# Mutating a nanobody against a Methanopyri metal-binding protein

The target was a metal-binding protein from Methanopyri.

Target sequence: MRKDELYLLHSVLYYVVRFLEQEGYLSEEDLEPYHEFEVYPGHLHKTKLQHKCAVFILAYILADVVSREGREKDRSFGKAEGLVHRIQQLLDELFETLEMRGEKVPEKLVRST

Starting nanobody, numbered sequentially rather than by an antibody scheme: EVQLVESGGGLVRAGGSLRLSCAASLRTSNVIFPVMGWFRQDPGKEREFVAAIRPGFSLKSYPDSVKGRFTISKDNARNAVYLQMNNLKPEDTAVYYCAVELFYPGSDKGQRYWGQGTQVTVSS

All structures and binding outcomes here are predictions, with no affinity measurements behind them.

## Ala52→Asp and Arg54→Asp

The variant with Ala52→Asp and Arg54→Asp, both in CDR2, scored far below the starting design, which remained the template. Binder Ala52 had rested against target Phe77. Binder Arg54, though near target Arg71, had formed salt bridges with target Asp64 and Glu81 and touched Val84. The variant could not be placed reliably, plausibly because one new carboxylate faced acidic residues and the other an aromatic ring.

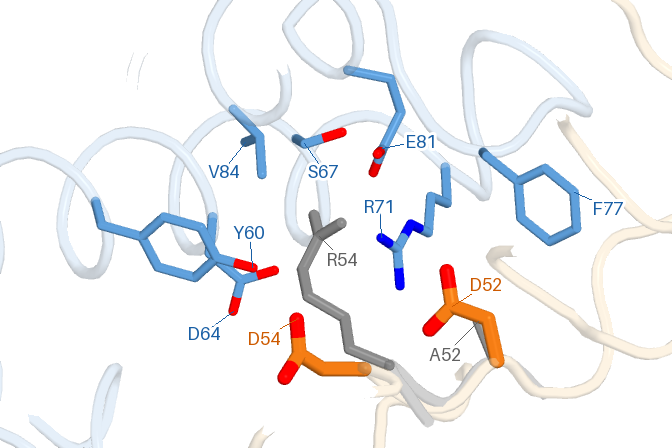
Arg54→Asp and Ala52→Asp overlaid on the template pose, with old side chains gray, new ones orange and target residues, including Asp64, Phe77 and Glu81, blue. Each close-up shows one of several predicted models, with close polar atoms joined by dashes; a bond that most other predictions lack is treated as absent in the text.

## Phe103→Met and Asp108→Tyr

In CDR3, Phe103→Met with Asp108→Tyr gave a large predicted loss. Binder Phe103 had lain against a target helix at Glu81, Gly82 and His85, while binder Asp108 had no consistent partner. No dependable binding mode emerged. Flexible methionine may cover the flat surface at a helical glycine less well than a ring does.

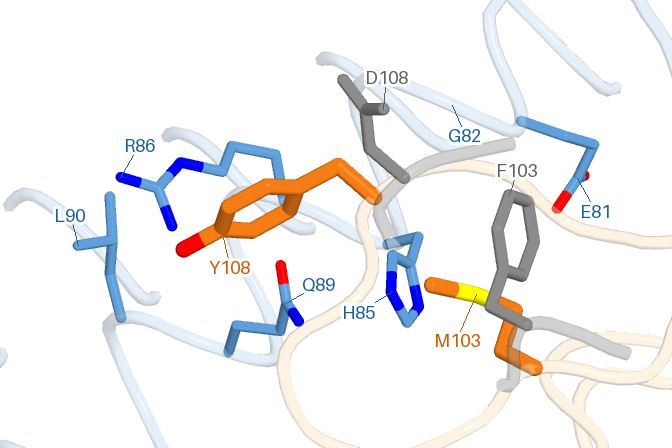
Phe103→Met and Asp108→Tyr overlaid on the template pose, with target Glu81, Gly82, His85 and Arg86.

## Phe57→Leu and Ser61→Gly

Predicted binding was much weaker with Phe57→Leu and Ser61→Gly in CDR2. The template's Phe57 had contacted target Leu109, and its Ser61 target Arg68. The variant's placement was uncertain. Both mutations removed side-chain surface, and glycine may also have loosened the backbone.

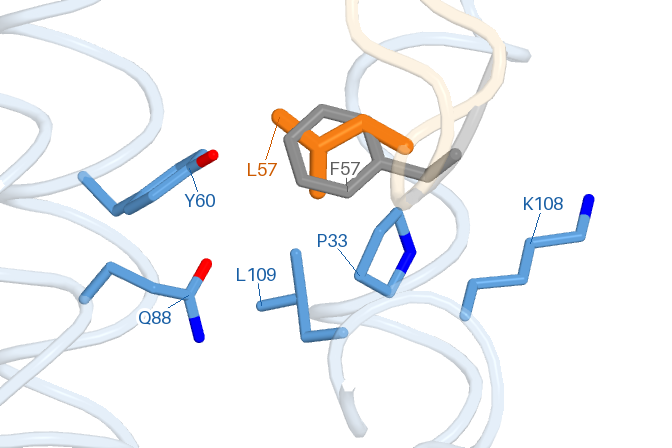
Phe57→Leu overlaid on the template pose, with target Tyr60 and Leu109.

## Arg54→Ile and Ser107→Ala

Combining Arg54→Ile with Ser107→Ala in CDR3 produced a large predicted loss, and the complex was poorly defined. Isoleucine could not reproduce the arginine's salt bridges to target Asp64 and Glu81. Since binder Ser107 had made no lasting contact, the missing charge seemed the likelier cause.

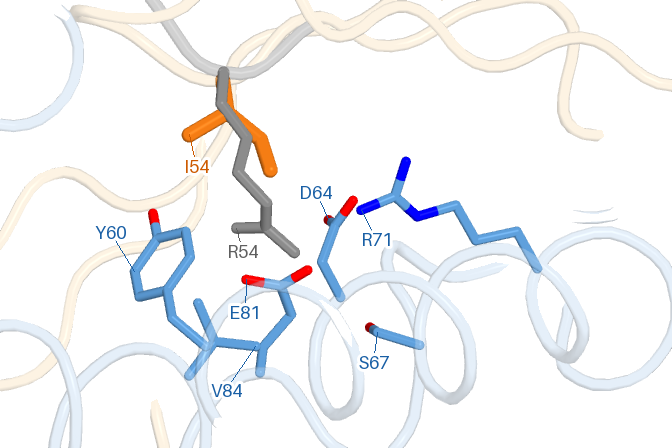
Arg54→Ile overlaid on the template pose, with target Asp64, Glu81 and Val84.

## Leu59→Ile and Glu101→Asp

Leu59→Ile in CDR2 with Glu101→Asp in CDR3 scored far below the template. Binder Leu59 had only grazed target Tyr60, whereas binder Glu101 had leaned on target Phe77. Although both mutations were conservative, no reliable arrangement was found. The shorter aspartate may have fallen short of the ring.

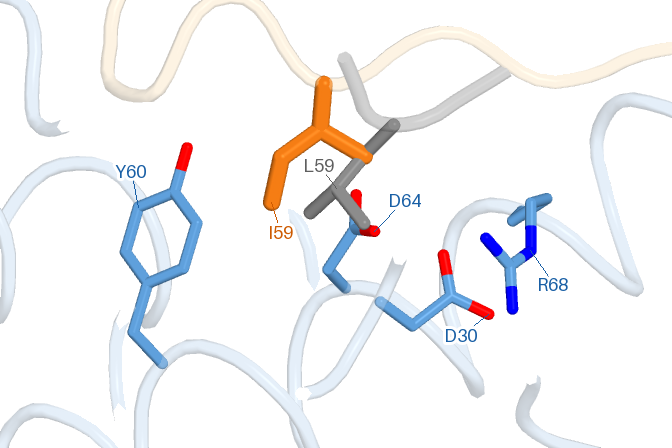
Leu59→Ile with target Asp30, Tyr60, Asp64 and Arg68.

## Ile32→Gln and Phe103→Ser

Ile32→Gln in CDR1 and Phe103→Ser together weakened predicted binding sharply, leaving the binder without a clear position. Its Ile32 had just reached target Ser112 and Thr113. Serine is too small to replace a phenyl ring across target Glu81, Gly82 and His85, which again suggested that this ring mattered.

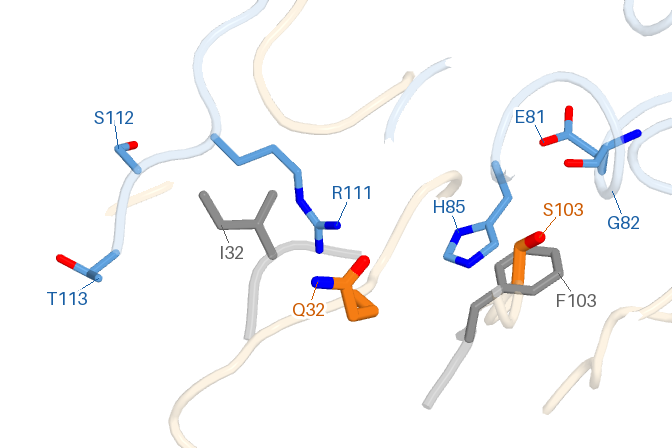
Phe103→Ser and Ile32→Gln overlaid on the template pose, with target Glu81, His85, Ser112 and Thr113.

## Arg54→Tyr and Ser58→Leu

A large predicted loss followed Arg54→Tyr and Ser58→Leu in CDR2. Binder Ser58 had no regular target partner, and the new contacts could not be assigned. Tyrosine offered bulk and a hydroxyl, but presumably could not stand in for a positive charge beside target Asp64 and Glu81.

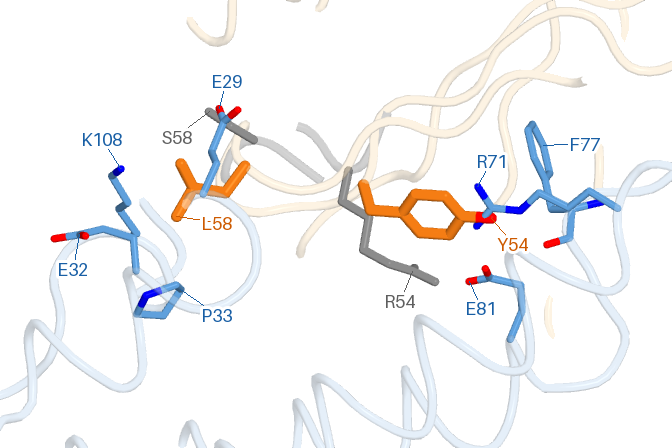
Arg54→Tyr and Ser58→Leu overlaid on the template pose, with target Glu32, Arg71, Phe77 and Glu81.

## Gly37→Asn and Leu59→Glu

With Gly37→Asn in CDR1 and Leu59→Glu, the variant scored far below the template and had no trustworthy pose. Binder Gly37 had sat at the edge of target Phe77, and binder Leu59 at the edge of target Tyr60. Asparagine may have crowded the former, while glutamate may have been repelled by nearby target Asp30 and Asp64.

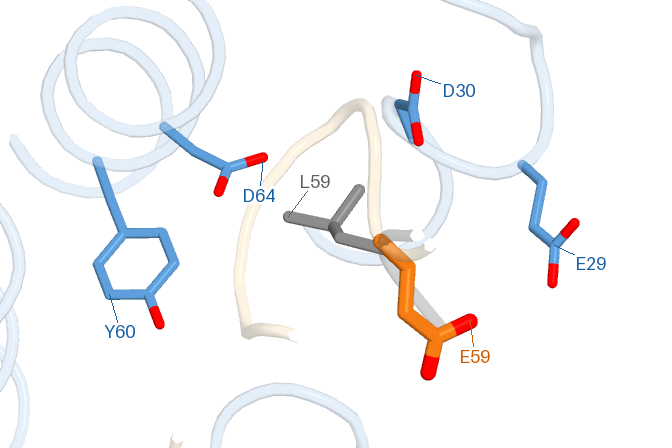
Leu59→Glu overlaid on the template pose, with target Glu29, Asp30, Tyr60 and Asp64.

## Phe57→Tyr and Ser61→Leu

Predicted binding fell steeply with Phe57→Tyr and Ser61→Leu. The original residues had met target Leu109 and Arg68, respectively, but the variant's interface was unresolved. A bulky hydrophobic leucine might fit poorly against that arginine, although its effect could not be separated from that of the tyrosine hydroxyl.

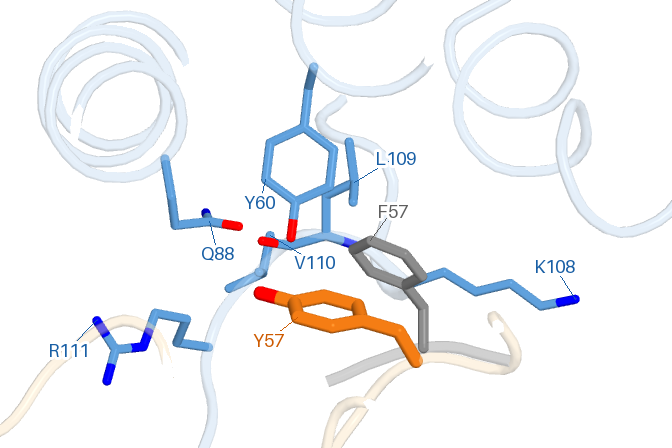
Phe57→Tyr overlaid on the template pose, with target Tyr60, Gln88 and Leu109.

## Phe57→Gly and Glu101→Ala

The pair Phe57→Gly and Glu101→Ala gave a large predicted loss. One mutation deleted the ring that had touched target Leu109, and the other shortened the side chain lying against target Phe77. Losing surface at two separate patches could explain why no convincing complex was modelled.

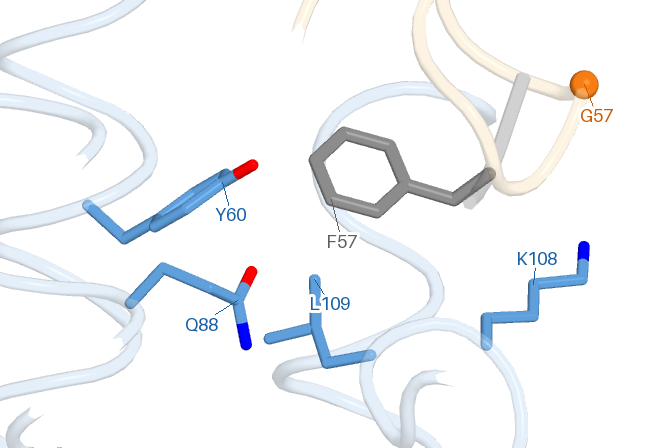
Phe57→Gly overlaid on the template pose, with target Tyr60, Lys108 and Leu109.

## Gly56→His and Ser58→Gln

The CDR2 variant with Gly56→His and Ser58→Gln scored above the template. Where binder Gly56 had merely brushed target Lys108, His56 contacted target Tyr60, Gln88 and Arg111. Binder Gln58, like the serine, had no stable partner. Binder Phe57 also gained contacts with target Pro33 and Leu91, and binder Glu101 with target Glu81.

The contacts suggested that histidine filled unused space, although neither mutation was tested alone. Both were carried forward in the new template.

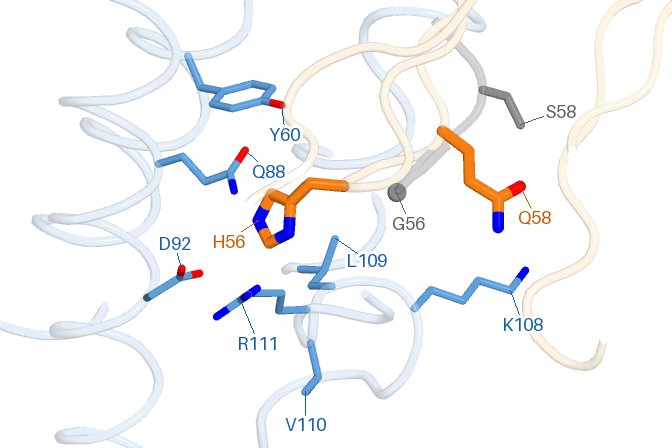
Gly56→His and Ser58→Gln with target Tyr60, Gln88, Lys108 and Arg111.

## Pro55→His and Phe57→Val

Pro55→His and Phe57→Val in CDR2 scored far below the new template. Binder Phe57 had nestled among target Pro33, Tyr60, Leu91, Phe95 and Leu109, of which valine reached only Leu109. Binder position 55 stayed marginal, and binder Arg54 lost packing against target Tyr60 and Asp64. New hydrogen bonds from binder His56 to target Asp92 and Ser112 apparently could not make up for the vacated hydrophobic patch.

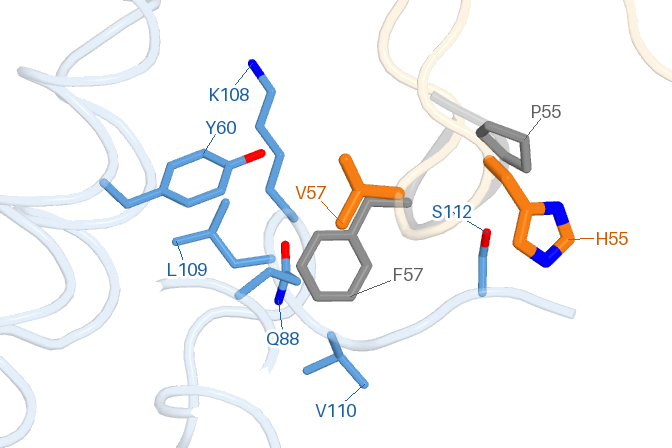
Phe57→Val and Pro55→His, with the template overlaid on the new pose, beside target Tyr60, Leu109 and Ser112.

## Gly37→Leu and Arg54→Gln

Predicted binding was far weaker after Gly37→Leu and Arg54→Gln, and the binder's orientation was undetermined. Glutamine can donate hydrogen bonds but cannot form the template's salt bridges to target Asp64 and Glu81. Leucine may also have been too large for the space beside target Phe77.

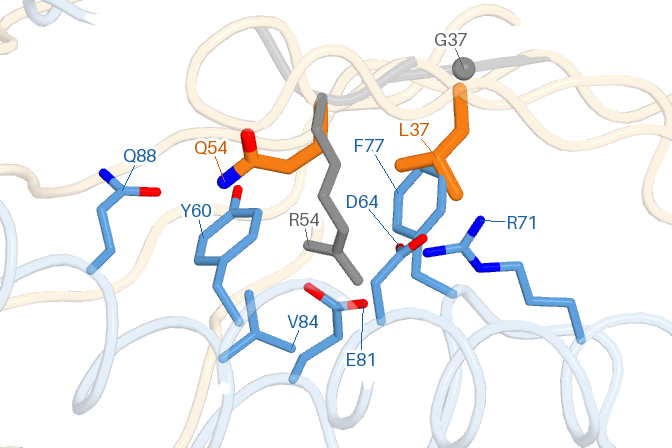
Arg54→Gln and Gly37→Leu overlaid on the template pose, with target Asp64, Phe77 and Glu81.

## Gly37→Pro and Asp108→Glu

Gly37→Pro with Asp108→Glu brought a large predicted loss. The binder shifted, and its Pro37 met target Arg71 instead of skimming Phe77. Binder position 108 traded a faint contact with target Arg86 for faint ones with Gly78 and Lys79.

Binder Glu101 gained a salt bridge to target Arg71, but binder Val35 lost target Phe77 and Glu81, and framework Phe39 lost target Arg75. Proline may have disturbed the close fit around this target loop.

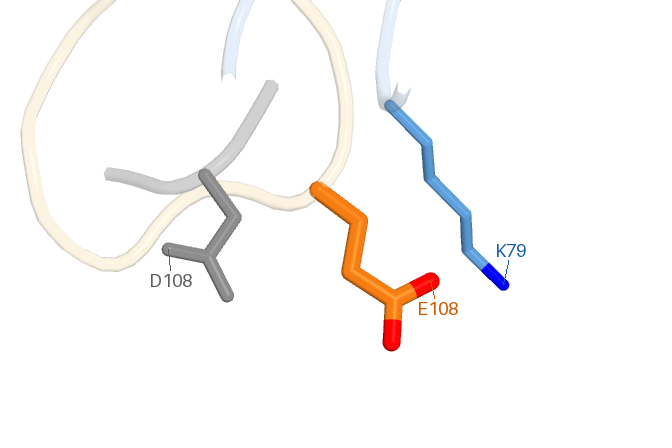
Asp108→Glu, with the template overlaid on the new pose, beside target Lys79.

## Pro55→Asn and Phe57→Met

The variant carrying Pro55→Asn and Phe57→Met scored far below the template. Binder Asn55 made only glancing contacts with target Val110 and Ser112. Methionine kept target Pro33, Tyr60 and Leu109 and added target Ile57, but no longer reached Leu91 or Phe95. These modest differences did not fully explain so large a loss; removing proline's restraint on the loop may have contributed.

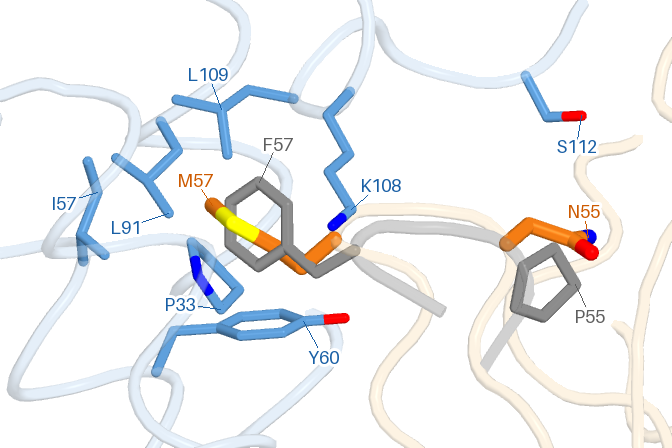
Phe57→Met and Pro55→Asn with target Pro33, Ile57, Tyr60, Leu91 and Leu109.

## His56→Ser and Phe57→Tyr

His56→Ser with Phe57→Tyr yielded a predicted gain, and both mutations entered the template. In a shifted pose, binder Ser56 gave up histidine's contacts with target Tyr60 and Gln88, but stayed against target Arg111 and hydrogen-bonded to it. It also formed backbone hydrogen bonds with target Ser112. Binder Tyr57 left the hydrophobic patch to lie against target Gln88, Asp92, Val110 and Arg111, hydrogen-bonding to Asp92.

Elsewhere, binder Pro34 reached target His85, binder Leu59 met target Lys108, and binder Arg112 hydrogen-bonded to the backbone of target Phe77. Binder Arg54 lost target Tyr60 and Asp64 but kept its salt bridge to Glu81.

The same tyrosine had accompanied a large predicted loss when paired with Ser61→Leu. Either that leucine was responsible or, perhaps, tyrosine depended on the neighbors it now had.

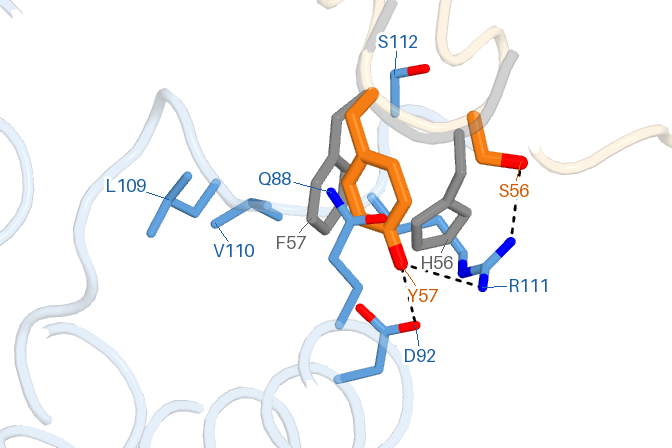
Phe57→Tyr and His56→Ser, with the template overlaid on the new pose, beside target Gln88, Asp92, Arg111 and Ser112.

## Pro34→Leu and Arg54→Asn

Against the updated template, Pro34→Leu in CDR1 with Arg54→Asn gave much weaker predicted binding and no settled geometry. Binder Pro34 had touched target His85, while binder Arg54 had hydrogen-bonded to target Ser67, paired with Glu81 and contacted Val84. Short, neutral asparagine was unlikely to span those partners.

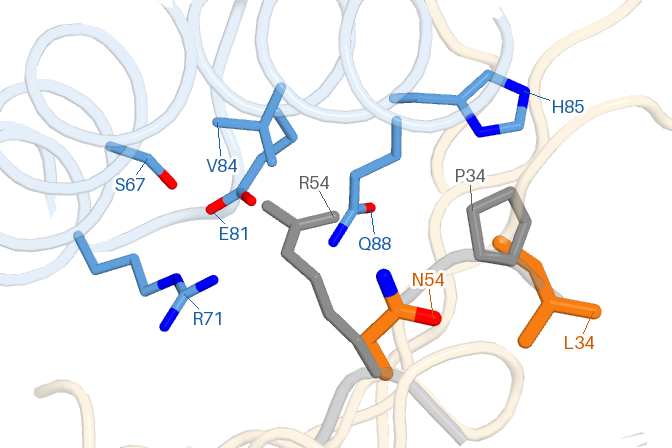
Arg54→Asn and Pro34→Leu overlaid on the template pose, with target Ser67, Glu81, Val84 and His85.

## Pro55→Ala and Glu101→Ala

Pro55→Ala and Glu101→Ala scored far below the template, and the variant could not be positioned with any certainty. Binder Pro55 had scarcely met target Ser112, so any contribution probably lay in shaping CDR2. Shortening binder Glu101 may again have uncovered part of target Phe77.

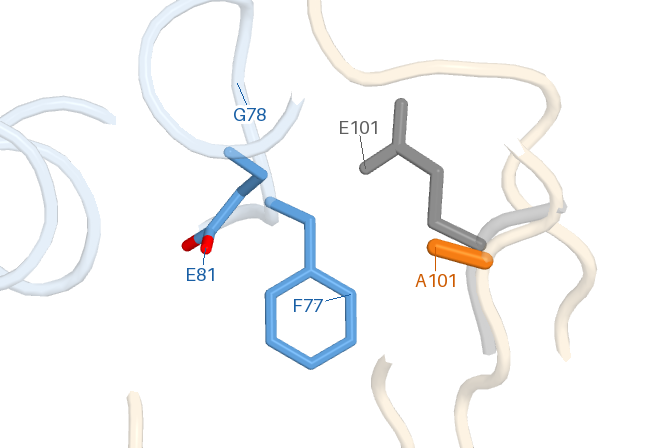
Glu101→Ala overlaid on the template pose, with target Phe77, Gly78 and Glu81.

## Tyr57→Asn and Glu101→Leu

Tyr57→Asn together with Glu101→Leu led to a large predicted loss, with no interpretable interface. Asparagine probably lacked the reach to bond with target Asp92 while covering Gln88, Val110 and Arg111. Leucine might seem suited to target Phe77, but its branched shape could fit differently from glutamate, and the pair left this question open.

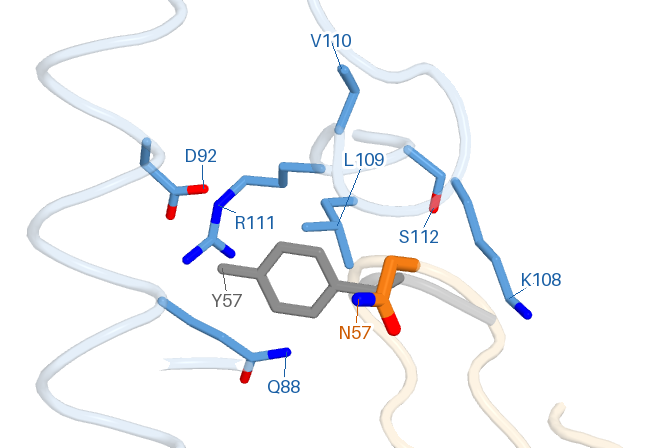
Tyr57→Asn overlaid on the template pose, with target Gln88, Asp92, Val110 and Arg111.

## The resulting design

The best design came from the His56→Ser and Phe57→Tyr variant, and differed from the start by Gly56→Ser, Phe57→Tyr and Ser58→Gln. It scored far above the starting nanobody, with an interface predicted at moderate confidence.

Final sequence: EVQLVESGGGLVRAGGSLRLSCAASLRTSNVIFPVMGWFRQDPGKEREFVAAIRPSYQLKSYPDSVKGRFTISKDNARNAVYLQMNNLKPEDTAVYYCAVELFYPGSDKGQRYWGQGTQVTVSS

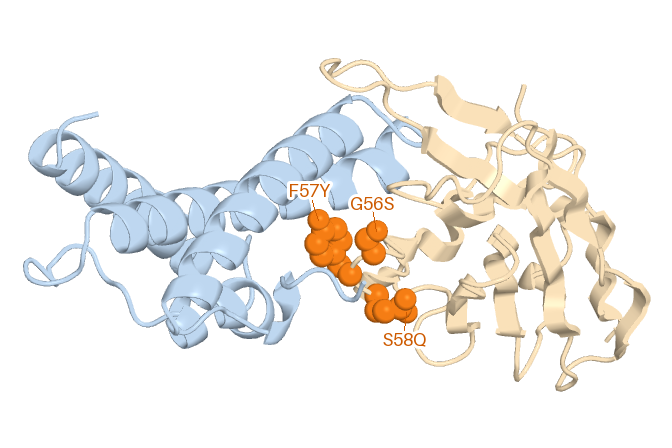
The final complex, with the target pale blue, the binder pale orange and side chains that differ from the start as orange spheres.

## What this target wants from a binder

The predictions favored a close fit around target Phe77, supplied by binder Val35, Phe39, Ala52, Ala99, Glu101 and Arg112, with glycine at binder position 37 apparently leaving room. Nearby, framework Glu46 paired with target Arg75, and framework Phe49 lay against target Arg71 and Glu72, though neither was varied.

They also favored a long, positive side chain at binder position 54, reaching target Glu81, and an aromatic ring at binder position 103, over target Gly82 and His85. The predicted gains arose in CDR2, where the best combination placed a small polar Ser56 against target Arg111 and Ser112, and a hydrogen-bonding aromatic Tyr57 against target Asp92. Binder Gln58 had no evident contact role.

The predictions argued against removing the binder's charge at 54, its rings at 57 and 103, or its proline at 55, and against enlarging Gly37 or replacing Leu59, Ser61 or Glu101. Because every variant carried two mutations, these preferences remain inferences from recurring patterns rather than isolated effects.